Researcher: A tyrosine stands out on a helix at this site, among small and nonpolar neighbors. The target is a serine/threonine protein kinase from Marseillevirus, possibly just one domain of it.

Target: MNGKFGRTFGFFFHINMSKVSPLCAEAVFPEFEFEKELQHLPGHSCVTRGKFGKTSVIVKSGSDETDSYDESIAYSIIMSHPHENLLEPLGMGSNGKWFHIALPDMGMDLLEFIWYNRSYTASAKGCRDIFSKIVKGLHHLHKLGMVHTDIKPENVFVDLQGNVKIGDFGSAHFLEEGVVHADYEVTTLWYRPLDIILQRGRPFTEALDIWSLGCLLACMWLGEPLFQQNTEPGMVKAITGKLGGLSEYEKEELLPSKYSAFCRKDRRPTLTLGDEGGFWTCLCSNMLYYTEADRPTTSDLLEILGQ

Starting minibinder: MSKLEELEILIKELKKKLKALEERLAAAEARGGEGAEEAERLKEQISELKVKTFEAHFEVATRPKEN

Computed backbone of the complex, before any changes:
Amino acid sequence: MNGKFGRTFGFFFHINMSKVSPLCAEAVFPEFEFEKELQHLPGHSCVTRGKFGKTSVIVKSGSDETDSYDESIAYSIIMSHPHENLLEPLGMGSNGKWFHIALPDMGMDLLEFIWYNRSYTASAKGCRDIFSKIVKGLHHLHKLGMVHTDIKPENVFVDLQGNVKIGDFGSAHFLEEGVVHADYEVTTLWYRPLDIILQRGRPFTEALDIWSLGCLLACMWLGEPLFQQNTEPGMVKAITGKLGGLSEYEKEELLPSKYSAFCRKDRRPTLTLGDEGGFWTCLCSNMLYYTEADRPTTSDLLEILGQ
Amino acid sequence: MSKLEELEILIKELKKKLKALEERLAAAEARGGEGAEEAERLKEQISELKVKTFEAHFEVATRPKEN
């Protein structure tokens, strides 16, 4: 790359052989050599794998009606202020109402990595290695004034050299814009903070990401997501069952809610990650406080981790 | 005023316009059939403004370092 990430590259969507969009990413990335379509939502978005010369790349393409615009803005800011633990695009461009982002093909996300490397992620050494890199990336993002809002293992990428990078910024919000709209789902359900579930439309801060990161940390040790319910009331039951019922202070902050009846009353937490000595269980528990003000910041986490 | 400062001011102005248009679109969509034609016009304006906003951000991101 010559230091300018280009336009005029492209690729073909394979959704309808008779309907090739004239706004294809090939007009933005002419050196792109298409290999495989990984994901497709007809008329809305596409994720493809291919090459820029010998370099394996992922091209994410989407209309202005998808999160592709927001993701493109987030990546351009990251390009201005890069960090080794944040995914950085190889190129970006627009073509009409379509936004195209070329990213390095990292090969594996953290969920896949946990599946194949549980003995490493569920160890003090392996966990510190990977988790510290994630916290560093998130710290940098938060200092830029962005909240990721969709932290989960699937959005953290790991390559064969041990590089760890946060990606998927399509849900990112700037703190100056700080309002959660009532109609938007914020955060993947299994990683969604209890305060957001109980109080839809509640303003949030970067502490939203700390809850999700706590769930991610637990996933590294447990080998599976900590909370795996398919509905918000199911999540309320599971969370308060594992972490304990709300204190009087938390009730004053978070209740009443349409989900009040689903809050378990027993306040005794049962969470354990199974780590010897309990350091990681304790850290995880502190990241999963029900109110944002009680959660550690990324600065706090880095200090605790000796970083 | 430097070119970078000019771009940053432009980005602020574009984001403010975009927010205003998105609020108008939401209001038009809430009106349903009465607001459908306005909603379509606003979607086109929003699309054009998103492209301009992206281009400004990308120009900032690809500027040569000052050193």

How do they meet?

Modeller: Every structure and binding effect here is computed, and none of these binders has been made or assayed. That tyrosine, the target's Y69, touches L18 on the binder's first helix and K50 and T53 on its second, which supplies most of the interface.

Researcher: The first round is H57F. What happens on replacing a histidine that rests on the target's I73 and I77?

Modeller: Predicted binding is stronger, and this becomes the incumbent, the design each edit builds on and is judged against. Phenylalanine touches the same isoleucines, which probably prefer a nonpolar ring.

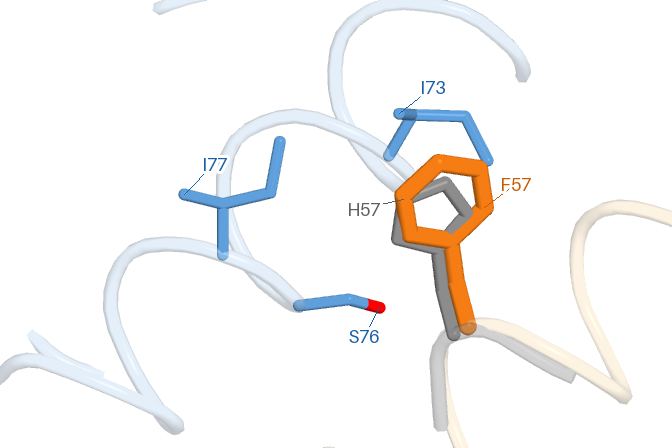
H57F beside the target's I73, S76 and I77, with the old side chain gray, the new one orange and target residues blue. In every panel, a dashed line is a polar contact in that particular model; the description keeps to bonds found in a majority of the models.

Researcher: And F58N? The phenylalanine lies against the target's G3, M79 and M92.

Modeller: It ranks worse, so F58 stays. Asparagine still touches M92 and hydrogen-bonds to its backbone, but that apparently cannot replace nonpolar contact with both methionines.

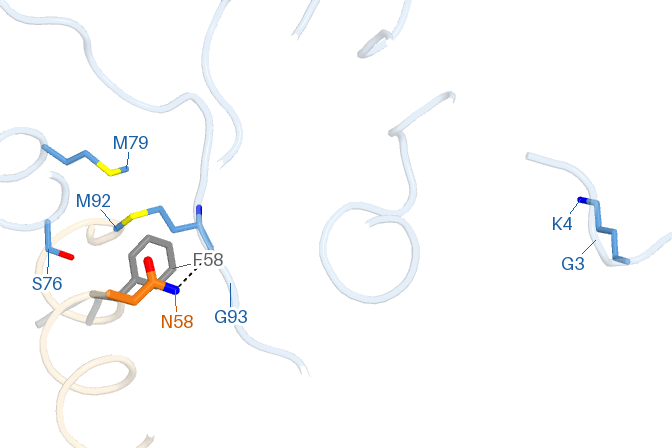
F58N with the target's M79 and M92.

Researcher: Next come E8R and E55F. E8 has no stable partner, and E55 grazes the target's S94.

Modeller: The calculation favors the pair, and both are kept. R8 hydrogen-bonds to the target's L144 backbone, and F55 settles against S94. The pose shifts, bringing the binder's K3 onto S80 and L4 onto I77 and L144, while L18 slips off Y69 and F57 off I77. Engaging more of the first helix may help, but neither edit is isolated.

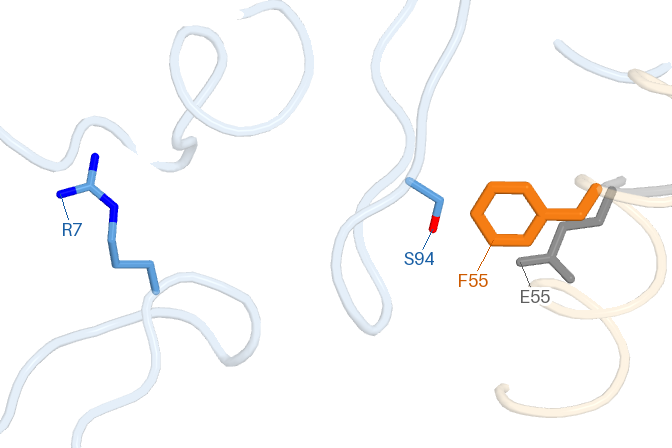
E55F near the target's R7 and S94.

Researcher: What about R8V, L18Y and K50Y? R8 bonds to the target's L144 backbone, L18 skims Y69, and K50 lies on Y69 while bonding to the D64 backbone.

Modeller: They rank far worse and are dropped. No reliable binding arrangement emerges, so there are no new contacts to interpret. Removing both hydrogen-bonding side chains is a plausible cause.

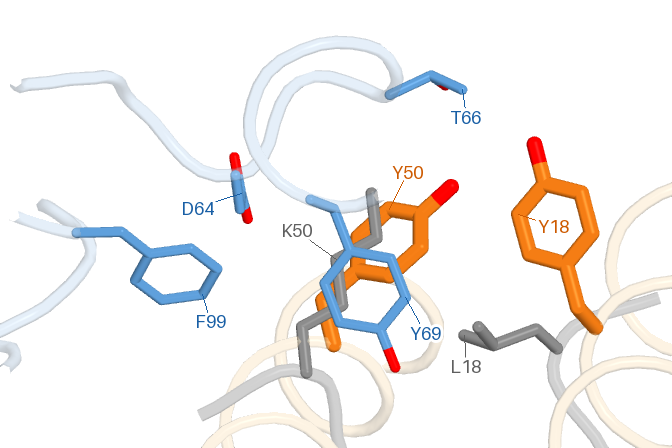
K50Y and L18Y with the target's D64, T66, Y69 and F99.

Researcher: Now L4R and F55L, where L4 touches the target's I77 and L144, and F55 touches S94.

Modeller: Predicted binding is weaker, and the incumbent stands. R4 finds no lasting partner, and L55 hardly reaches S94. The pose moves, restoring L18 and F57 contacts but pulling the binder's K3, L7 and I11 from the target's S80, I77 and I73. A charge may suit that nonpolar patch poorly.

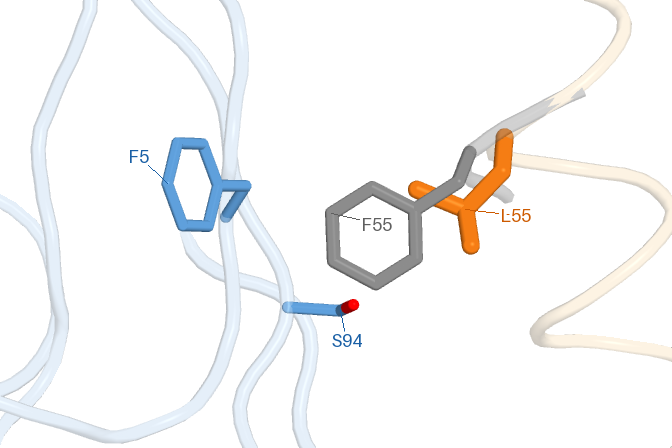
F55L near the target's F5 and S94.

Researcher: V51G removes a side chain that meets the target's F99. How does it fare?

Modeller: The calculation disfavors it, so valine remains. Glycine only brushes the target's G96. Lost packing could explain this, as could glycine's tendency to destabilize helices.

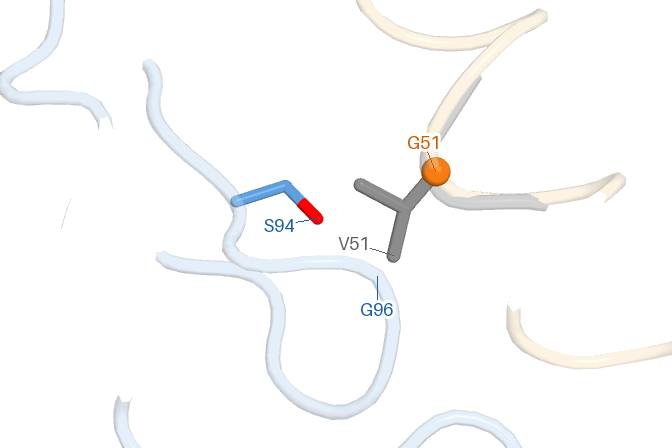
V51G near the target's S94 and G96, with the old binder laid onto the new pose.

Researcher: Take S47H with F58L. S47 hydrogen-bonds to the target's D64, and F58 contacts M79 and M92.

Modeller: This ranks better and becomes the incumbent. H47 keeps the D64 bond, lies against D64 and K97, and bonds to the G96 backbone. Leucine, unlike asparagine earlier, retains both methionines. Histidine's reach may supply the gain, though the edits come together.

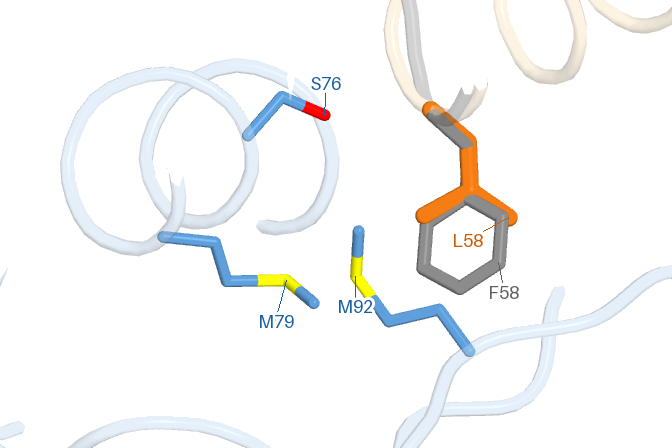
F58L with the target's S76, M79 and M92.

Researcher: How about R8K and K50M? R8 now bonds to the target's L144 and L175 backbones and touches F174. K50 bonds to the D64 backbone and touches D64 and Y69.

Modeller: Predicted binding is far weaker, so neither survives. K8 keeps only F174. M50 retains its packing and gains a bond to Y69 through its own backbone, but loses the D64 bond. The binder's L58 also leaves M79. The missing bonds to the target's backbone seem the likeliest cost.

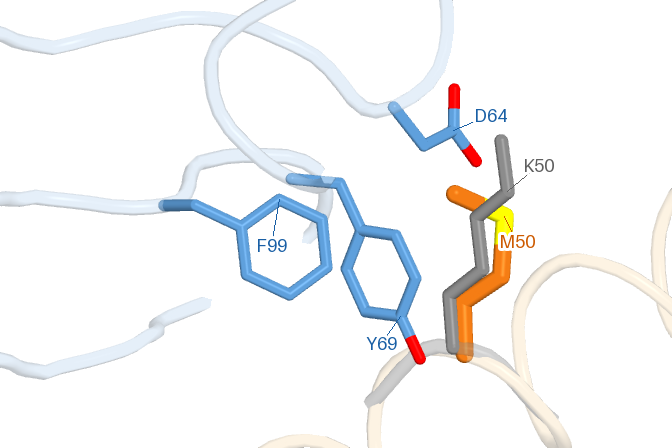
K50M with the target's D64, Y69 and F99.

Researcher: Then L7Y and F54Y. L7 touches the target's I77, while F54 nestles among S72, M92, G93, S94 and F99.

Modeller: They are strongly disfavored and discarded. Y7 adds hydrogen bonds to the target's S80 and S76 backbone, and Y54 bonds to the G93 backbone but loses M92. The pose shifts, costing R8 its L144 bond and the binder's K3 and L4 their hold on S80 and I77. The new bonds apparently fail to repay the displacement.

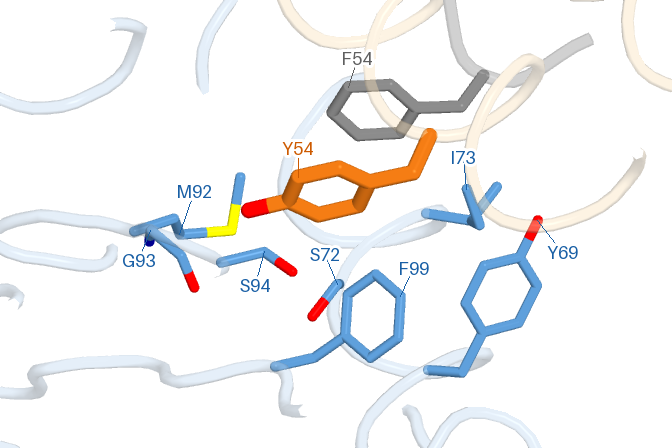
F54Y among the target's S72, M92, G93, S94 and F99.

Researcher: What of L14V, A27E and V51L? L14 touches the target's Y69, A27 has no regular contact, and V51 meets F99.

Modeller: The trio ranks better and is carried forward. V14 eases away from Y69, E27 has no partner, L51 rests on the target's G96, and the binder's F54 gains Y69. Repacking around the tyrosine might help, but the contacts offer no clear explanation.

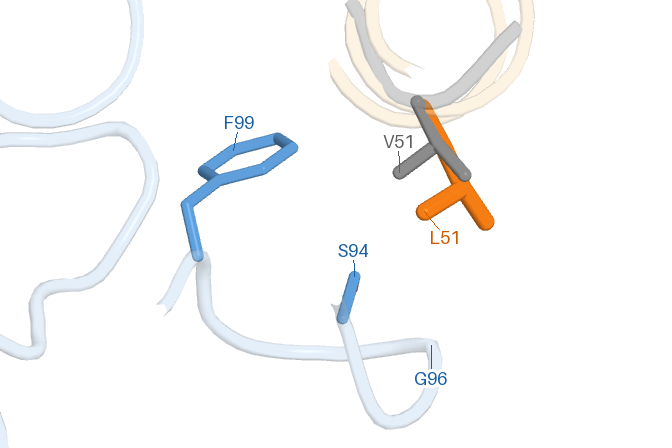
V51L near the target's S94, G96 and F99.

Researcher: Consider R8L, L18M and T53F. R8 bonds to the target's L144 backbone, L18 is back against Y69, and T53 hydrogen-bonds to that tyrosine.

Modeller: Predicted binding weakens, leaving the incumbent in place. L8 merely grazes the target's F174, F53 grazes Y69, and M18 loses contact. The binder's K15 trades D70 and F174 for a salt bridge to E176, and L58 leaves M79. These nonpolar replacements seem to surrender hydrogen bonds without packing in return.

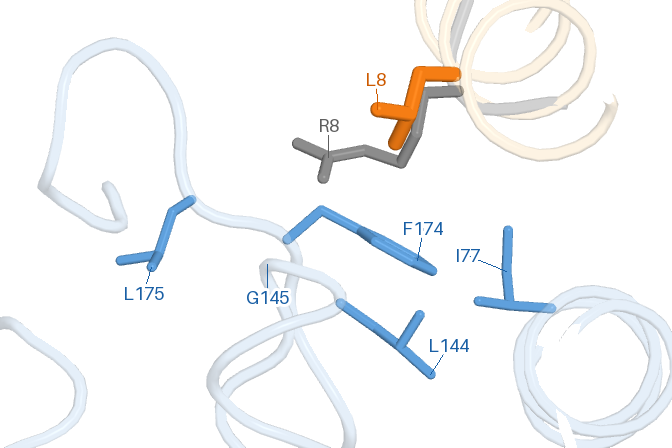
R8L near the target's L144, F174 and L175.

Researcher: And K12R? The lysine lies against the target's E176 in a salt bridge.

Modeller: It ranks about the same, and K12 stays. Arginine keeps the bridge, so either positive side chain appears adequate.

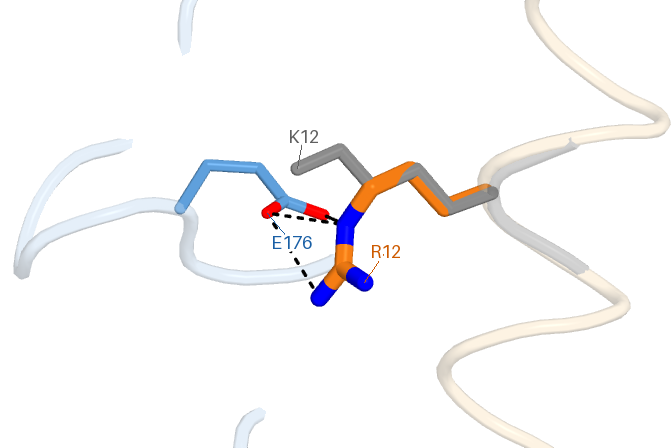
K12R with the target's E176.

Researcher: Next are L4Q and F54L. L4 touches the target's I77 and L144, and F54 touches Y69, S72, M92, G93 and F99.

Modeller: The result ranks far worse and is set aside. Q4 keeps only L144, and L54 only S72 and F99. The binder's H47 and K50 reach F99, but L51 loses G96, F55 loses S94 and K15 loses D70. Leucine may underfill the ring's space, with glutamine possibly adding to the loss.

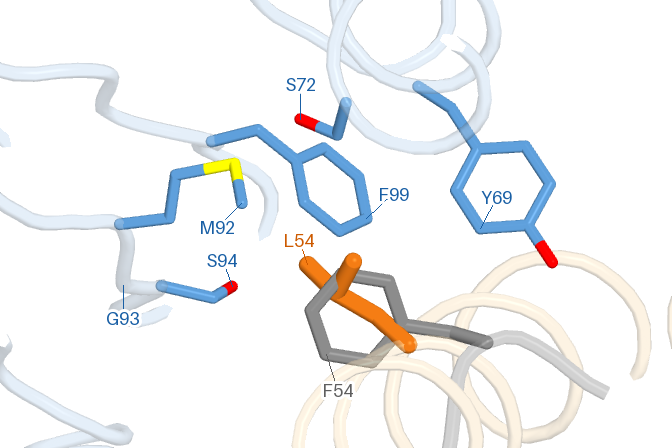
F54L among the target's Y69, S72, M92 and F99.

Researcher: What about L7N, at the target's I77, with F54W in that same cluster?

Modeller: Predicted binding is much weaker, so both are dropped. N7 still touches I77, while W54 gains the target's S94 but leaves Y69 and S72. The pose shifts, taking the binder's L4 and I11 off I77, and I11 off I73. The larger ring may force that move, though asparagine could contribute.

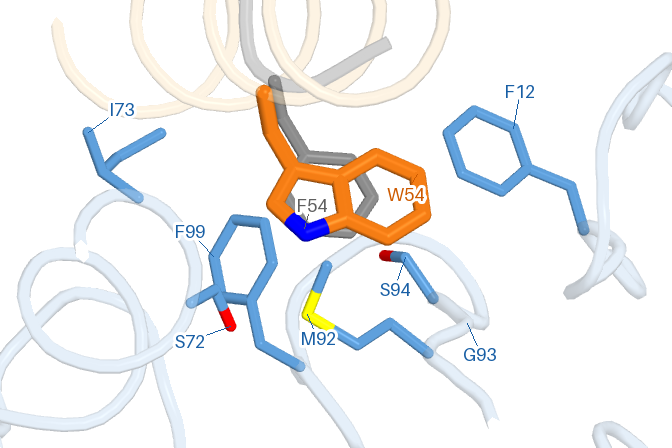
F54W among the target's S72, M92, S94 and F99.

Researcher: Suppose R8H accompanies F54N. R8 holds the target's L144 backbone, and F54 still spans Y69 to F99.

Modeller: The calculation disfavors them, and the incumbent holds. H8 preserves the bond. N54 touches Y69 and F99 and bonds to S72, but gives up M92 and G93, while the binder's L51 and F55 lose their contacts. That makes asparagine the likelier cause.

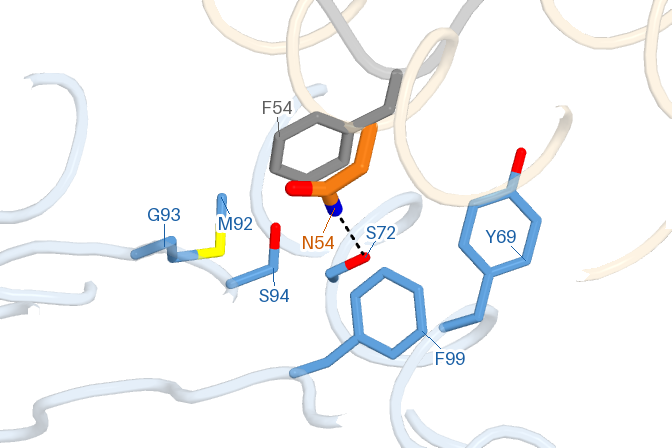
F54N among the target's Y69, S72, M92 and F99.

Researcher: Now I11V and G35S. I11 touches the target's I73, I77 and F174, and G35 has no steady partner.

Modeller: Predicted binding is essentially unchanged, and neither is adopted. V11 keeps only F174, S35 stays unengaged, and the binder's L4, K15 and L18 lose some packing as K50 gains D64. The contacts don't explain why this costs so little.

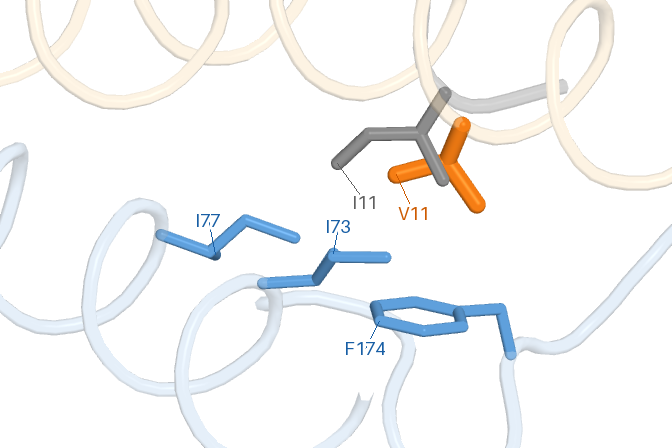
I11V with the target's I73, I77 and F174.

Researcher: And R8H with F57M? R8 bonds to the target's L144 backbone, and F57 rests on I73.

Modeller: They rank level with the incumbent, which stays. Both contacts persist, and the binder's L7 gains S76. Histidine appears able to stand in for arginine, which adds to the suspicion on F54N.

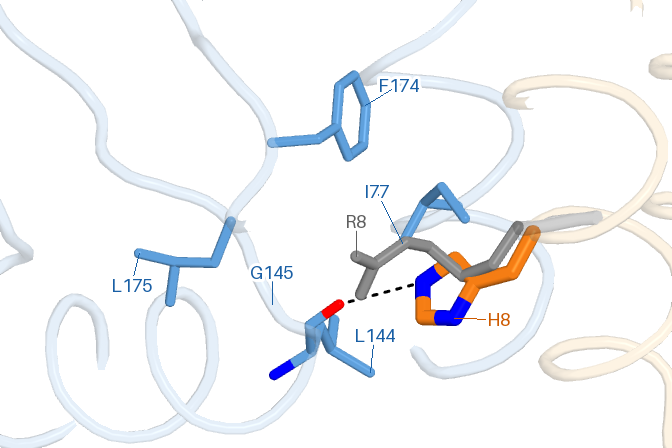
R8H near the target's L144, F174 and L175.

Researcher: Which design is best overall?

Modeller: The incumbent from round ten, carrying E8R, L14V, A27E, S47H, V51L, E55F, H57F and F58L. It ranks far better than the start, with a confidently predicted interface.

Final design: MSKLEELRILIKEVKKKLKALEERLAEAEARGGEGAEEAERLKEQIHELKLKTFFAFLEVATRPKEN

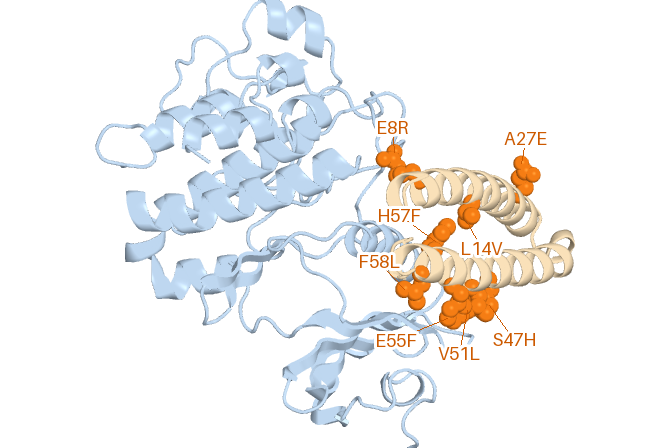
The final complex, with the target pale blue, the binder pale orange and side chains that differ from the start as orange spheres.

Researcher: So what does this target want?

Modeller: The predictions favor phenylalanine at binder position 54, among the target's Y69, S72, M92, G93 and F99. Every replacement ranks worse, although always alongside another edit. They favor nonpolar side chains at 57 against I73, at 58 against M79 and M92, and at 4 and 7 against I77, with leucine at 51 and phenylalanine at 55 covering G96 and S94.

Around that core, they favor arginine or histidine at 8 for the target's L144 backbone, histidine at 47 and lysine at 50 for D64, threonine at 53 for Y69, and positive charges at 12 and 15 for E176 and D70. They argue against glycine at 51, asparagine at 58, and combinations that strip the backbone bonds or trade nonpolar packing for new hydrogen bonds.